Student: The target is ribonuclease D from Desulfotalea psychrophila: MKQENIISTTEDLKKIVNKALKLDAVGLDTEFVWERTYYPQLGLIQIALSDEECYAIDPLSIKDLSPLGELLADRNTIKILHDAPQDLIIMSQATGATPQNIFDTRLAAGFAGSISTISLLQLVSEQLETELDKSETRTNWLKRPLTEKQLSYSLNDVRYLRATRVILLSKIIGPKIKSWLQEELNLLNNPANYSTIADESRYKKVKGVNKLDRKSIGVAQEIATWREQKARELNRPRGHVIKDDILLEIAAIRPTRPEELANTAISTKAAERYGNDICQATARALNKKEVDLPHQQKRSQLSSQEKGALAQLKELITLKCDILGIDPALLGNSNELKKIIQTLYKGKTTHMRQSFGWRKEFLKDFYQIHRDTI

The starting binder is a nanobody: QLQLVESGGGLVQPGGSLRLSCEASGFTFSEYDMGWYRQAPGKQRELVAFITSGGSTYYADSVKGRFTISRDNAKNTVYLQMNSLRPEDTAIYYCAKVTYSDWAYEIDYWGKGTPVTVSS

In silico complex, binder last:
């Protein structure tokens, strides 16, 4: 690999984007470091115009990446990625554009008879019989200059994406399965994928929060909201501000004075640094009316009848997917399948992807059989 | 004007060999991936083999080890060497410039094809 494949100026970026916009499809990928910061540190963006014309875009040298946003949002040129969602979020943040016209080779592999968790290396190796260079997955993508090995590895991550798409599509024979894939790919165009989640909702991600009583959940919500804002301000992981288990411990105590934090495992340094903020968040929660507090979302245990229905659902999915040659994981993960059963038997109204589109049609016989049981 | 002209098909006995050729014009041949497809009577057109602009190759499982795709950029030609032919290889073989647009592979890029019949 030659250093001439590195794009380090906005003008050279514009030239490559203009060339890419004249093509029907391009490959894209990113390399980033995400250990000690709130935001991923973008180290490299790769683009393949063909398997012989690949470039590494250096975001450390280019302050304005918005020209790449024109390509990312373009509805005529397909952007091909492997395991697209995280890379699309990072590029959307870096360019200010909302992605459009995306093809995800990992998603398509599930519809083509592979597992939907297949690595790009394995997919390319099996499909093209091409020996790839050794992986650089644990290298520092922020270090400059890039080594020849880093450049070669990074460009190989996009080099074969166009060819891989052609091969995957050739294995998806039925027009029904093709339409299901297109339905899934269209979901990557949804602008909601690229909007930030509300800080006030972050507490729902704290494992164990639903074991707290309702007032303490309200305190956890306010502390988690403050923690998210502080982590973003400092550009540090939220756990470096306050770990989740300590957040839950504090929420259970509902401290109104900083000295009360001594009854928790919070470090002395963190208590000195954040104690007043934590107590202000607690006070905000305790001043809310009961109607404004978050609801406790306790998980129901499945009954014996519901466990039986879940087993029948899993068996239907496995048998039908085997006949169709698609990965059963496309129908949903274990928690999603449990949610289907709870919706059918407990009468809860939830919006789940299995109630719409191709998954609804796939599951229609199961729904009809179990409707009569209720 | 884009043109793809297939040749080299014919009648052959099982175990025999044929070499198909496809001469391309109207585009910069060396910059594009090229493929061979086939369509048996009553079946959908399927990808048989394809070669990238960089020379990497793919083969369908049914032909792997028996067929070899190659290209000669100086002659704007892609080849399919078919060895150890079987009756199930009987089809019309089409050359294609590989496109990366939507699902529809328009027949306009595929020409008339070259028929291959494998029978005793």
């Amino acid at each position: 690999m030659k250093q001439e494949n590195i794009i380090s100026t906005t003008e050279d970026l514009k030239k490559i984007v203009n060339k890419a916009l004249k093509l029907d499809a391009v490959g894209l990928d990113t390399e980033f470091v995400w250990e000690r910061t709130y935001y991923p540190q973008l180290g490299l963006i790769q683009i393949a115009l063909s398997d012989e014309e690949c470039y590494a875009i250096d975001p450390l040298s280019i302050k304005d990446l918005s020209p790449l946003g024109e390509l990312l949002a373009d509805r005529n040129t397909i952007k091909i990625l492997h395991d697209a969602p995280q890379d699309l979020i990072i590029m959307s943040q870096a360019t200010g554009a909302t992605p459009q016209n995306i093809f995800d080779t990992r998603l398509a592999a599930g519809f083509a008879g592979s597992i939907s968790t297949i690595s790009l290396l394995q997919l390319v190796s099996e499909q093209l019989e091409t020996e790839l260079d050794k992986s650089e997955t644990r290298t520092n993508w922020l270090k400059r200059p890039l080594t020849e090995k880093q450049l070669s590895y990074s460009l190989n991550d996009v080099r074969y994406l166009r060819a891989t798409r052609v091969i995957l599509l050739s294995k998806i024979i039925g027009p029904k399965i093709k339409s299901w894939l297109q339905e899934e790919l269209n979901l990557l165009n949804n602008p909601a994928n690229y909007s930030t989640i509300a800080d006030e909702s972050r507490y729902k991600k704290v494992k164990g929060v639903n074991k707290l009583d309702r007032k303490s959940i309200g305190v956890a919500q306010e502390i988690a909201t403050w923690r998210e804002q502080k982590a973003r301000e400092l550009n540090r992981p939220r756990g470096h501000v306050i770990k989740d288990d300590i957040l839950l411990e504090i929420a259970a105590i509902r401290p109104t004075r900083p000295e009360e934090l001594a009854n928790t495992a919070i470090s002395t340094k963190a208590a000195e640094r954040y104690g007043n903020d934590i107590c202000q968040a607690t006070a905000r929660a305790l001043n809310k009316k009961e109607v404004d507090l978050p609801h406790q979302q306790k998980r129901s245990q499945l009954s014996s009848q519901e466990k039986g229905a879940l087993a029948q659902l899993k068996e239907l999915i496995t048998l039908k997917c085997d006949i169709l040659g698609i990965d059963p994981a496309l129908l949903g993960n274990s928690n999603e399948l449990k949610k289907i059963i709870q919706t059918l038997y407990k009468g809860k109204t939830t919006h789940m992807r299995q109630s719409f589109g191709w998954r609804k049609e796939f599951l229609k016989d199961f729904y009809q059989i179990h409707r009569d049981t209720i | 004007q884009l043109q793809l002209v297939e040749s080299g098909g014919g009648l052959v006995q099982p175990g025999g060999s044929l070499r198909l050729s496809c001469e391309a014009s109207g585009f910069t041949f060396s910059e594009y991936d090229m493929g061979w497809y086939r369509q048996a009577p009553g079946k959908q057109r399927e990808l048989v083999a394809f070669i990238t602009s960089g020379g990497s190759t793919y083969y369908a499982d049914s032909v792997k080890g028996r067929f070899t795709i190659s290209r000669d950029n100086a002659k704007n030609t892609v080849y399919l060497q078919m060895n150890s032919l079987r009756p199930e290889d009987t089809a019309i073989y089409y050359c294609a410039k590989v496109t990366y647009s939507d699902w529809a592979y328009e027949i306009d890029y595929w020409g008339k094809g070259t028929p291959v019949t494998v029978s005793s």

Which part of the target are we looking at?

Tutor: A mostly helical surface, including target Arg162 to Lys171 and Glu126 to Leu128, with loops carrying the acidic Asp24, Asp51, Glu52 and Glu129. The starting nanobody has no reliable placement on the target. Numbering runs sequentially along each chain and follows no antibody scheme. All structures and binding outcomes here are computational estimates, not measurements.

Student: What does T52K+S53K+G54A do?

Tutor: It probably underperforms in silico. Neither the start nor this CDR2 variant docks convincingly, so contacts offer no explanation. The start remains the working design.

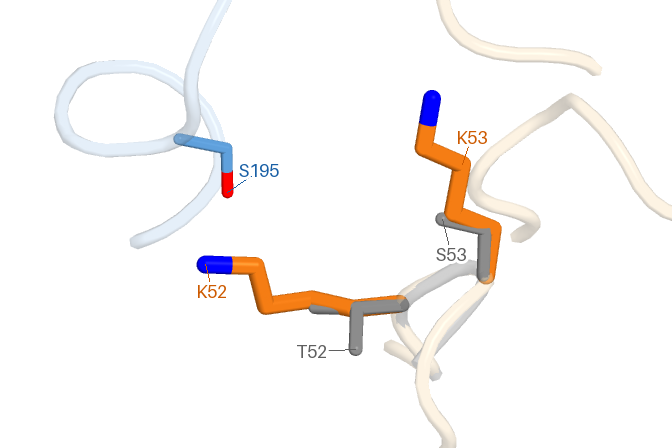
T52K+S53K near target Ser195, with the old binder laid onto the new pose, old side chains gray, new ones orange and target residues blue. Here and below, any dashes link polar atoms that lie close in one sampled model; some don't hold up in repeat predictions, and the text doesn't count them.

Student: And T57K+S101K+D102G?

Tutor: Predicted affinity rises sharply, and this becomes the working design. A defined pose appears, with a backbone-to-backbone hydrogen bond between Lys57 in CDR2 and target Glu129. In CDR3, Lys101 rests against target Asp24, and the Gly102 backbone bonds to target Arg165. Removing an acid near Asp24 may ease repulsion, and glycine may let the loop bend to fit, but this variant cannot separate the three changes.

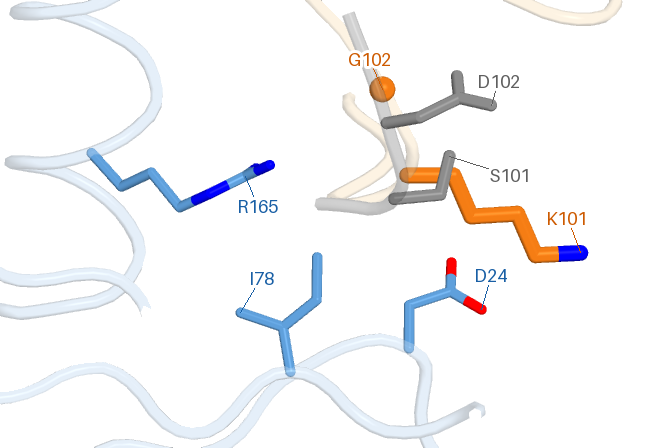
S101K+D102G with target Asp24, Ile78 and Arg165.

Student: How does S30R+G54S+K57T fare?

Tutor: It is predicted to destabilize the complex greatly and is dropped. Beforehand, Ser30 in CDR1 has no lasting contact, binder Gly54 grazes target Asp51 and Glu52, and binder Lys57 bonds to target Glu129. Afterward there is no dependable pose. Position 54 may have little room for a side chain, though the other changes could contribute.

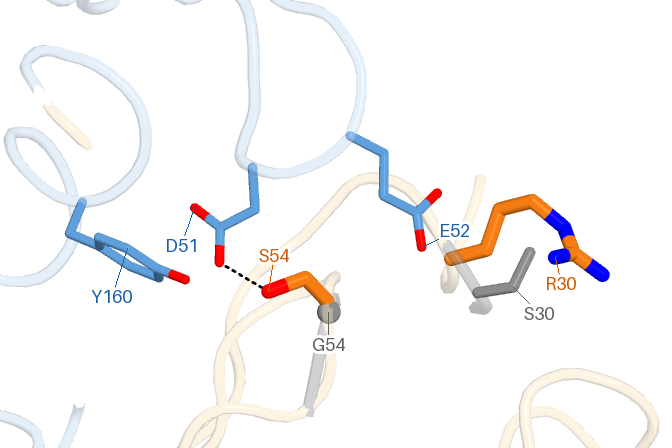
G54S+S30R with target Asp51, Glu52 and Tyr160.

Student: What about Y32N+K57T+A104D?

Tutor: Predicted affinity falls, so the working design stands. Binder position 32 stays off the target, and Thr57 keeps the backbone bond. Binder Ala104 brushes target Val166 and Leu169, whereas Asp104 brushes Arg165. Despite new contacts elsewhere, binder Tyr58 leaves target Gln127 and Lys171, and binder Tyr100 loses its backbone bond to Arg165, which may account for the decline.

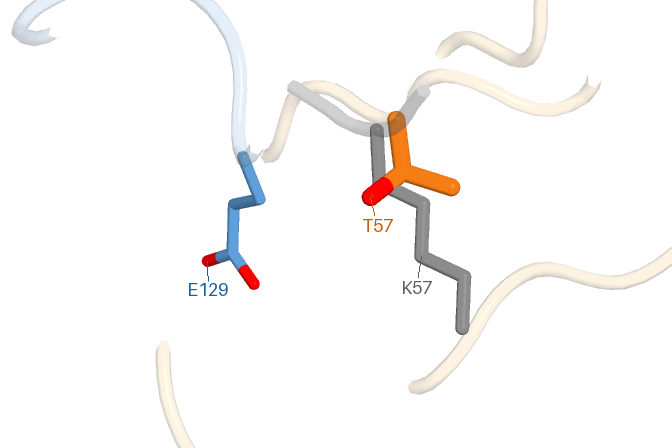
K57T with target Glu129.

Student: What happens with D33Y+K101S+E106T?

Tutor: It is expected to hurt and is not kept. In CDR1, Asp33 sits near the like-charged target Asp51, while Tyr33 hydrogen-bonds to Asp51 and Arg162 and lies against the helix. Binder Ser101 still meets target Asp24, and Thr106 newly reaches target Val166 and Leu169. However, binder Gly102 loses its bond to target Arg165, and binder Trp103 leaves target Lys178. The gains may come at the expense of how CDR3 sits.

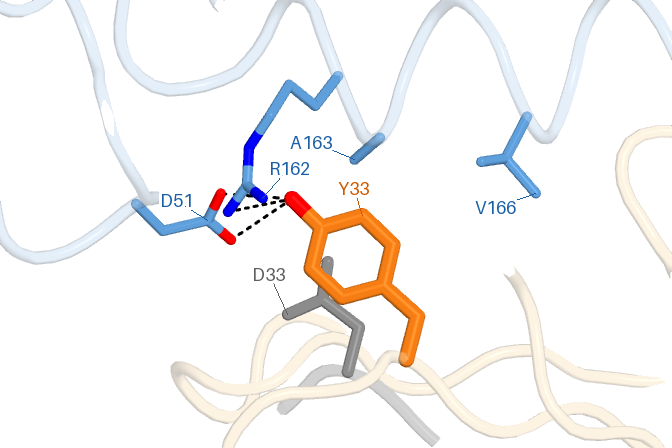
D33Y with target Asp51, Arg162, Ala163 and Val166.

Student: And Y105T?

Tutor: Predicted affinity increases, and Thr105 joins the working design. In CDR3, Tyr105 touches target Ser170 and hydrogen-bonds to its backbone, yet threonine makes no persistent contact. The contacts do not explain the gain; perhaps a smaller residue lets the loop settle better.

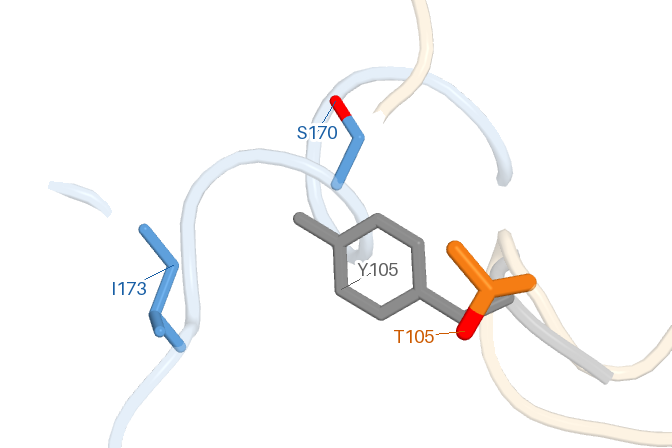
Y105T with target Ser170 and Ile173.

Student: What comes of D33Y+K57T+K101S+E106L?

Tutor: It underperforms in silico by a wide margin and is discarded. Binder Tyr33 again bonds to target Asp51, and Leu106, unlike the glutamate it replaces, lies against target Val166, Leu169 and Ser170. But the pose shifts, binder positions 57 and 101 disengage, and binder Thr52 loses its bond to Asp51. Locally attractive packing may be displacing the rest of the interface.

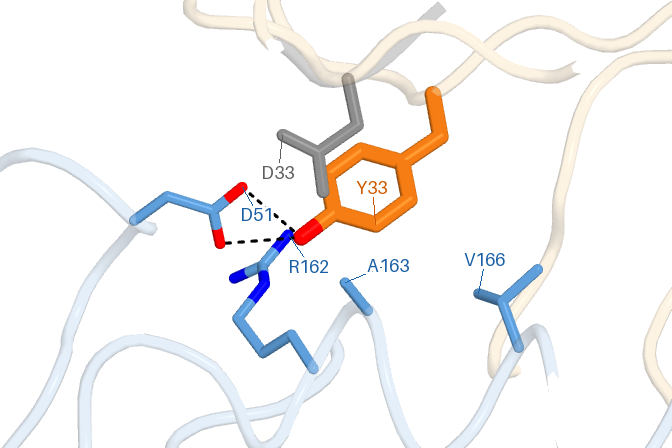
D33Y with target Asp51, Arg162, Ala163 and Val166.

Student: How about D33Y+K57T+K101S?

Tutor: Predicted affinity decreases, leaving the working design as it is. Binder Tyr33 bonds to target Asp51 while binder Thr52 loses its hold there, suggesting competition. Binder Thr57 gives up target Glu129 and only grazes Leu128; Ser101 stays on target Asp24 and adds a backbone bond to Arg165. The previous variant differs only by E106L, so that leucine appears to add harm.

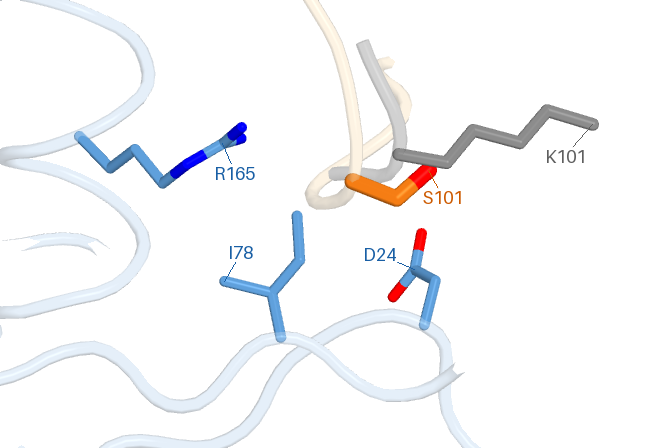
K101S with target Asp24, Ile78 and Arg165.

Student: What does K101S do alone?

Tutor: Predicted affinity is essentially unchanged, so the working design keeps Lys101. Either residue rests against target Asp24, and elsewhere some packing is traded for hydrogen bonds. A positive charge at 101 seems unnecessary, even beside an acid.

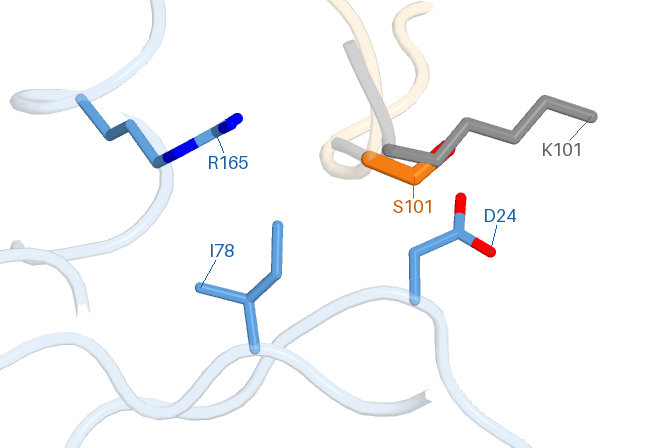
K101S with target Asp24, Ile78 and Arg165.

Student: And T99R+K101T+T105Y?

Tutor: This is expected to hurt badly and is set aside. Binder Thr99 lightly touches target Asp24 and Val166, whereas Arg99 finds no stable partner. Binder Thr101 still meets Asp24, and Tyr105 skims target Leu169, Ile173 and Lys178. Undoing Y105T plausibly costs something, but these small contact differences do not explain so large a drop.

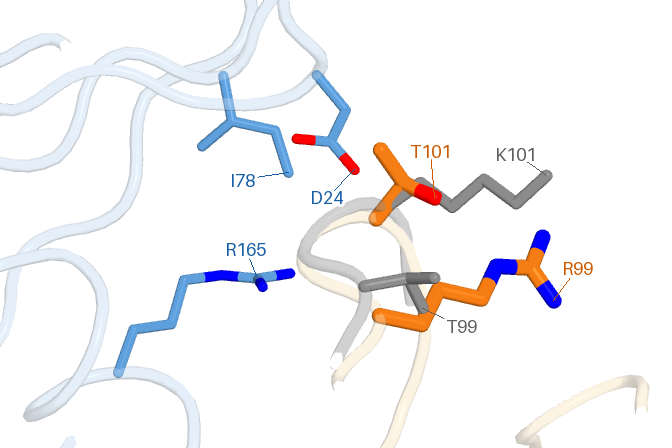
K101T+T99R with target Asp24, Ile78 and Arg165.

Student: How does K57T+K101S compare?

Tutor: It outperforms the working design in silico and replaces it. Binder Thr57 lets go of target Glu129, while Ser101 adds a backbone bond to target Asp24. CDR2 changes partners: Thr52 moves from target Asp51 to Glu52, and Tyr58 bonds to Asp51 and meets target Leu128. Since K101S alone is neutral, K57T appears to help, at least alongside Ser101. Adding D33Y to this pair gives a variant that underperforms, which implicates that tyrosine despite its contacts.

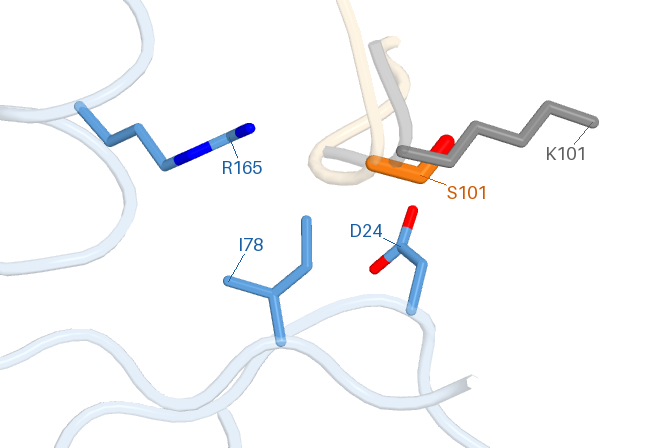
K101S with target Asp24, Ile78 and Arg165.

Student: What about Y100W?

Tutor: Predicted affinity falls steeply, and Tyr100 stays. This CDR3 tyrosine nestles against target Asp24, Arg162 and Val166, with its backbone bonded to Asp24 and Arg165. With tryptophan, no credible pose remains. The larger ring probably cannot fit while preserving those bonds.

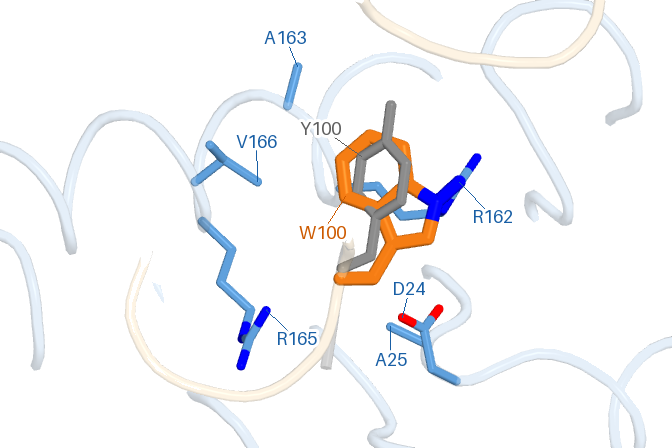
Y100W with target Asp24, Ala25, Arg162, Ala163, Arg165 and Val166.

Student: What is the effect of T99K+A104D+T105Y?

Tutor: It is predicted to destabilize the complex severely and is not carried forward. Binder Lys99 only brushes target Asp24. Two previously idle binder positions engage, Asp104 forming a salt bridge with target Lys178 and Tyr105 touching target Val166. Yet the pose shifts, and binder Thr52 and Tyr58 lose their newly acquired contacts, which may outweigh those additions.

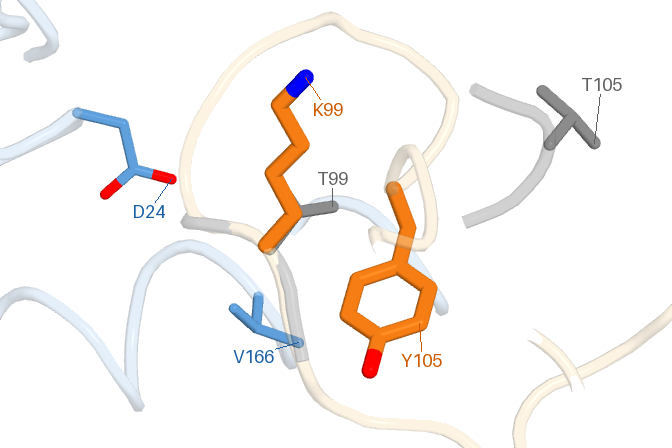
T99K+T105Y with target Asp24 and Val166.

Student: And G54D+S56N?

Tutor: Predicted affinity decreases greatly, so neither change is kept. In the working design, the Gly54 backbone bonds to target Glu52, and binder Ser56 grazes target Asp51 and Glu52. The variant has no reliable placement. Aspartate may be repelled by those acids, or the turn may need glycine, although Asn56 could share the blame.

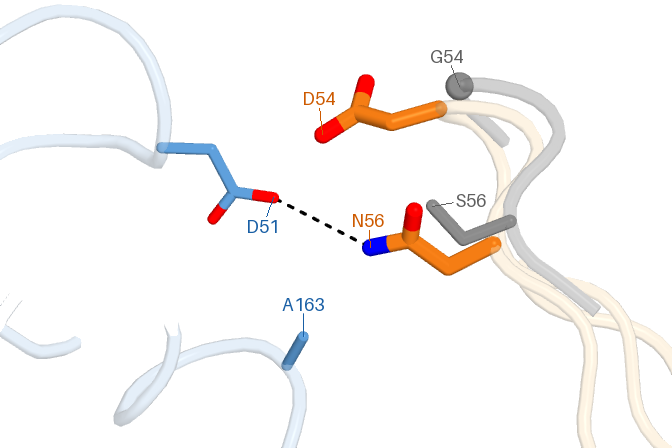
S56N+G54D with target Asp51 and Ala163, the old binder laid onto the new pose.

Student: Which design is best overall?

Tutor: The working design reached with K57T+K101S. Those changes restore starting residues, so it differs from the start only by D102G+Y105T, yet its predicted affinity is far higher. Its sequence is: QLQLVESGGGLVQPGGSLRLSCEASGFTFSEYDMGWYRQAPGKQRELVAFITSGGSTYYADSVKGRFTISRDNAKNTVYLQMNSLRPEDTAIYYCAKVTYSGWATEIDYWGKGTPVTVSS

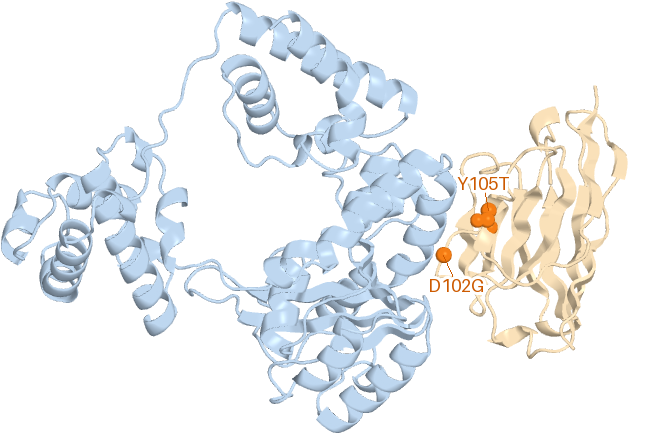
The whole final complex, with the target pale blue, the binder pale orange and side chains that differ from the start as orange spheres.

Student: So what does this target want from a binder?

Tutor: The predictions favor aromatic and nonpolar side chains on its helices, and neutral hydrogen-bonding groups at its acidic loops. In CDR3, that means Tyr100 between target Asp24, Arg162 and Val166, Ser101 beside Asp24, and Trp103 on target Leu169 and Lys178, supported by small residues, Gly102 and Thr105.

In CDR2, Phe50 covers target Ala163, Val166 and Ile167, Tyr58 spans target Asp51 and Leu128, and Thr52 and Gly54 bond to target Glu52, with threonine preferred at 57. From the framework, Leu47 meets target Ser170, Asp61 pairs with target Lys171, and Lys64 bonds to the backbone of target Glu126 and Gln127.

The predictions disfavor tryptophan at binder position 100, tyrosine at 33 or 105, and leucine at 106 in the setting tried. Replacing Gly54, or placing a positive residue at 99 or aspartate at 104, also looks risky, though the evidence comes only from combined changes. They favor keeping both loops seated over adding contacts that displace them.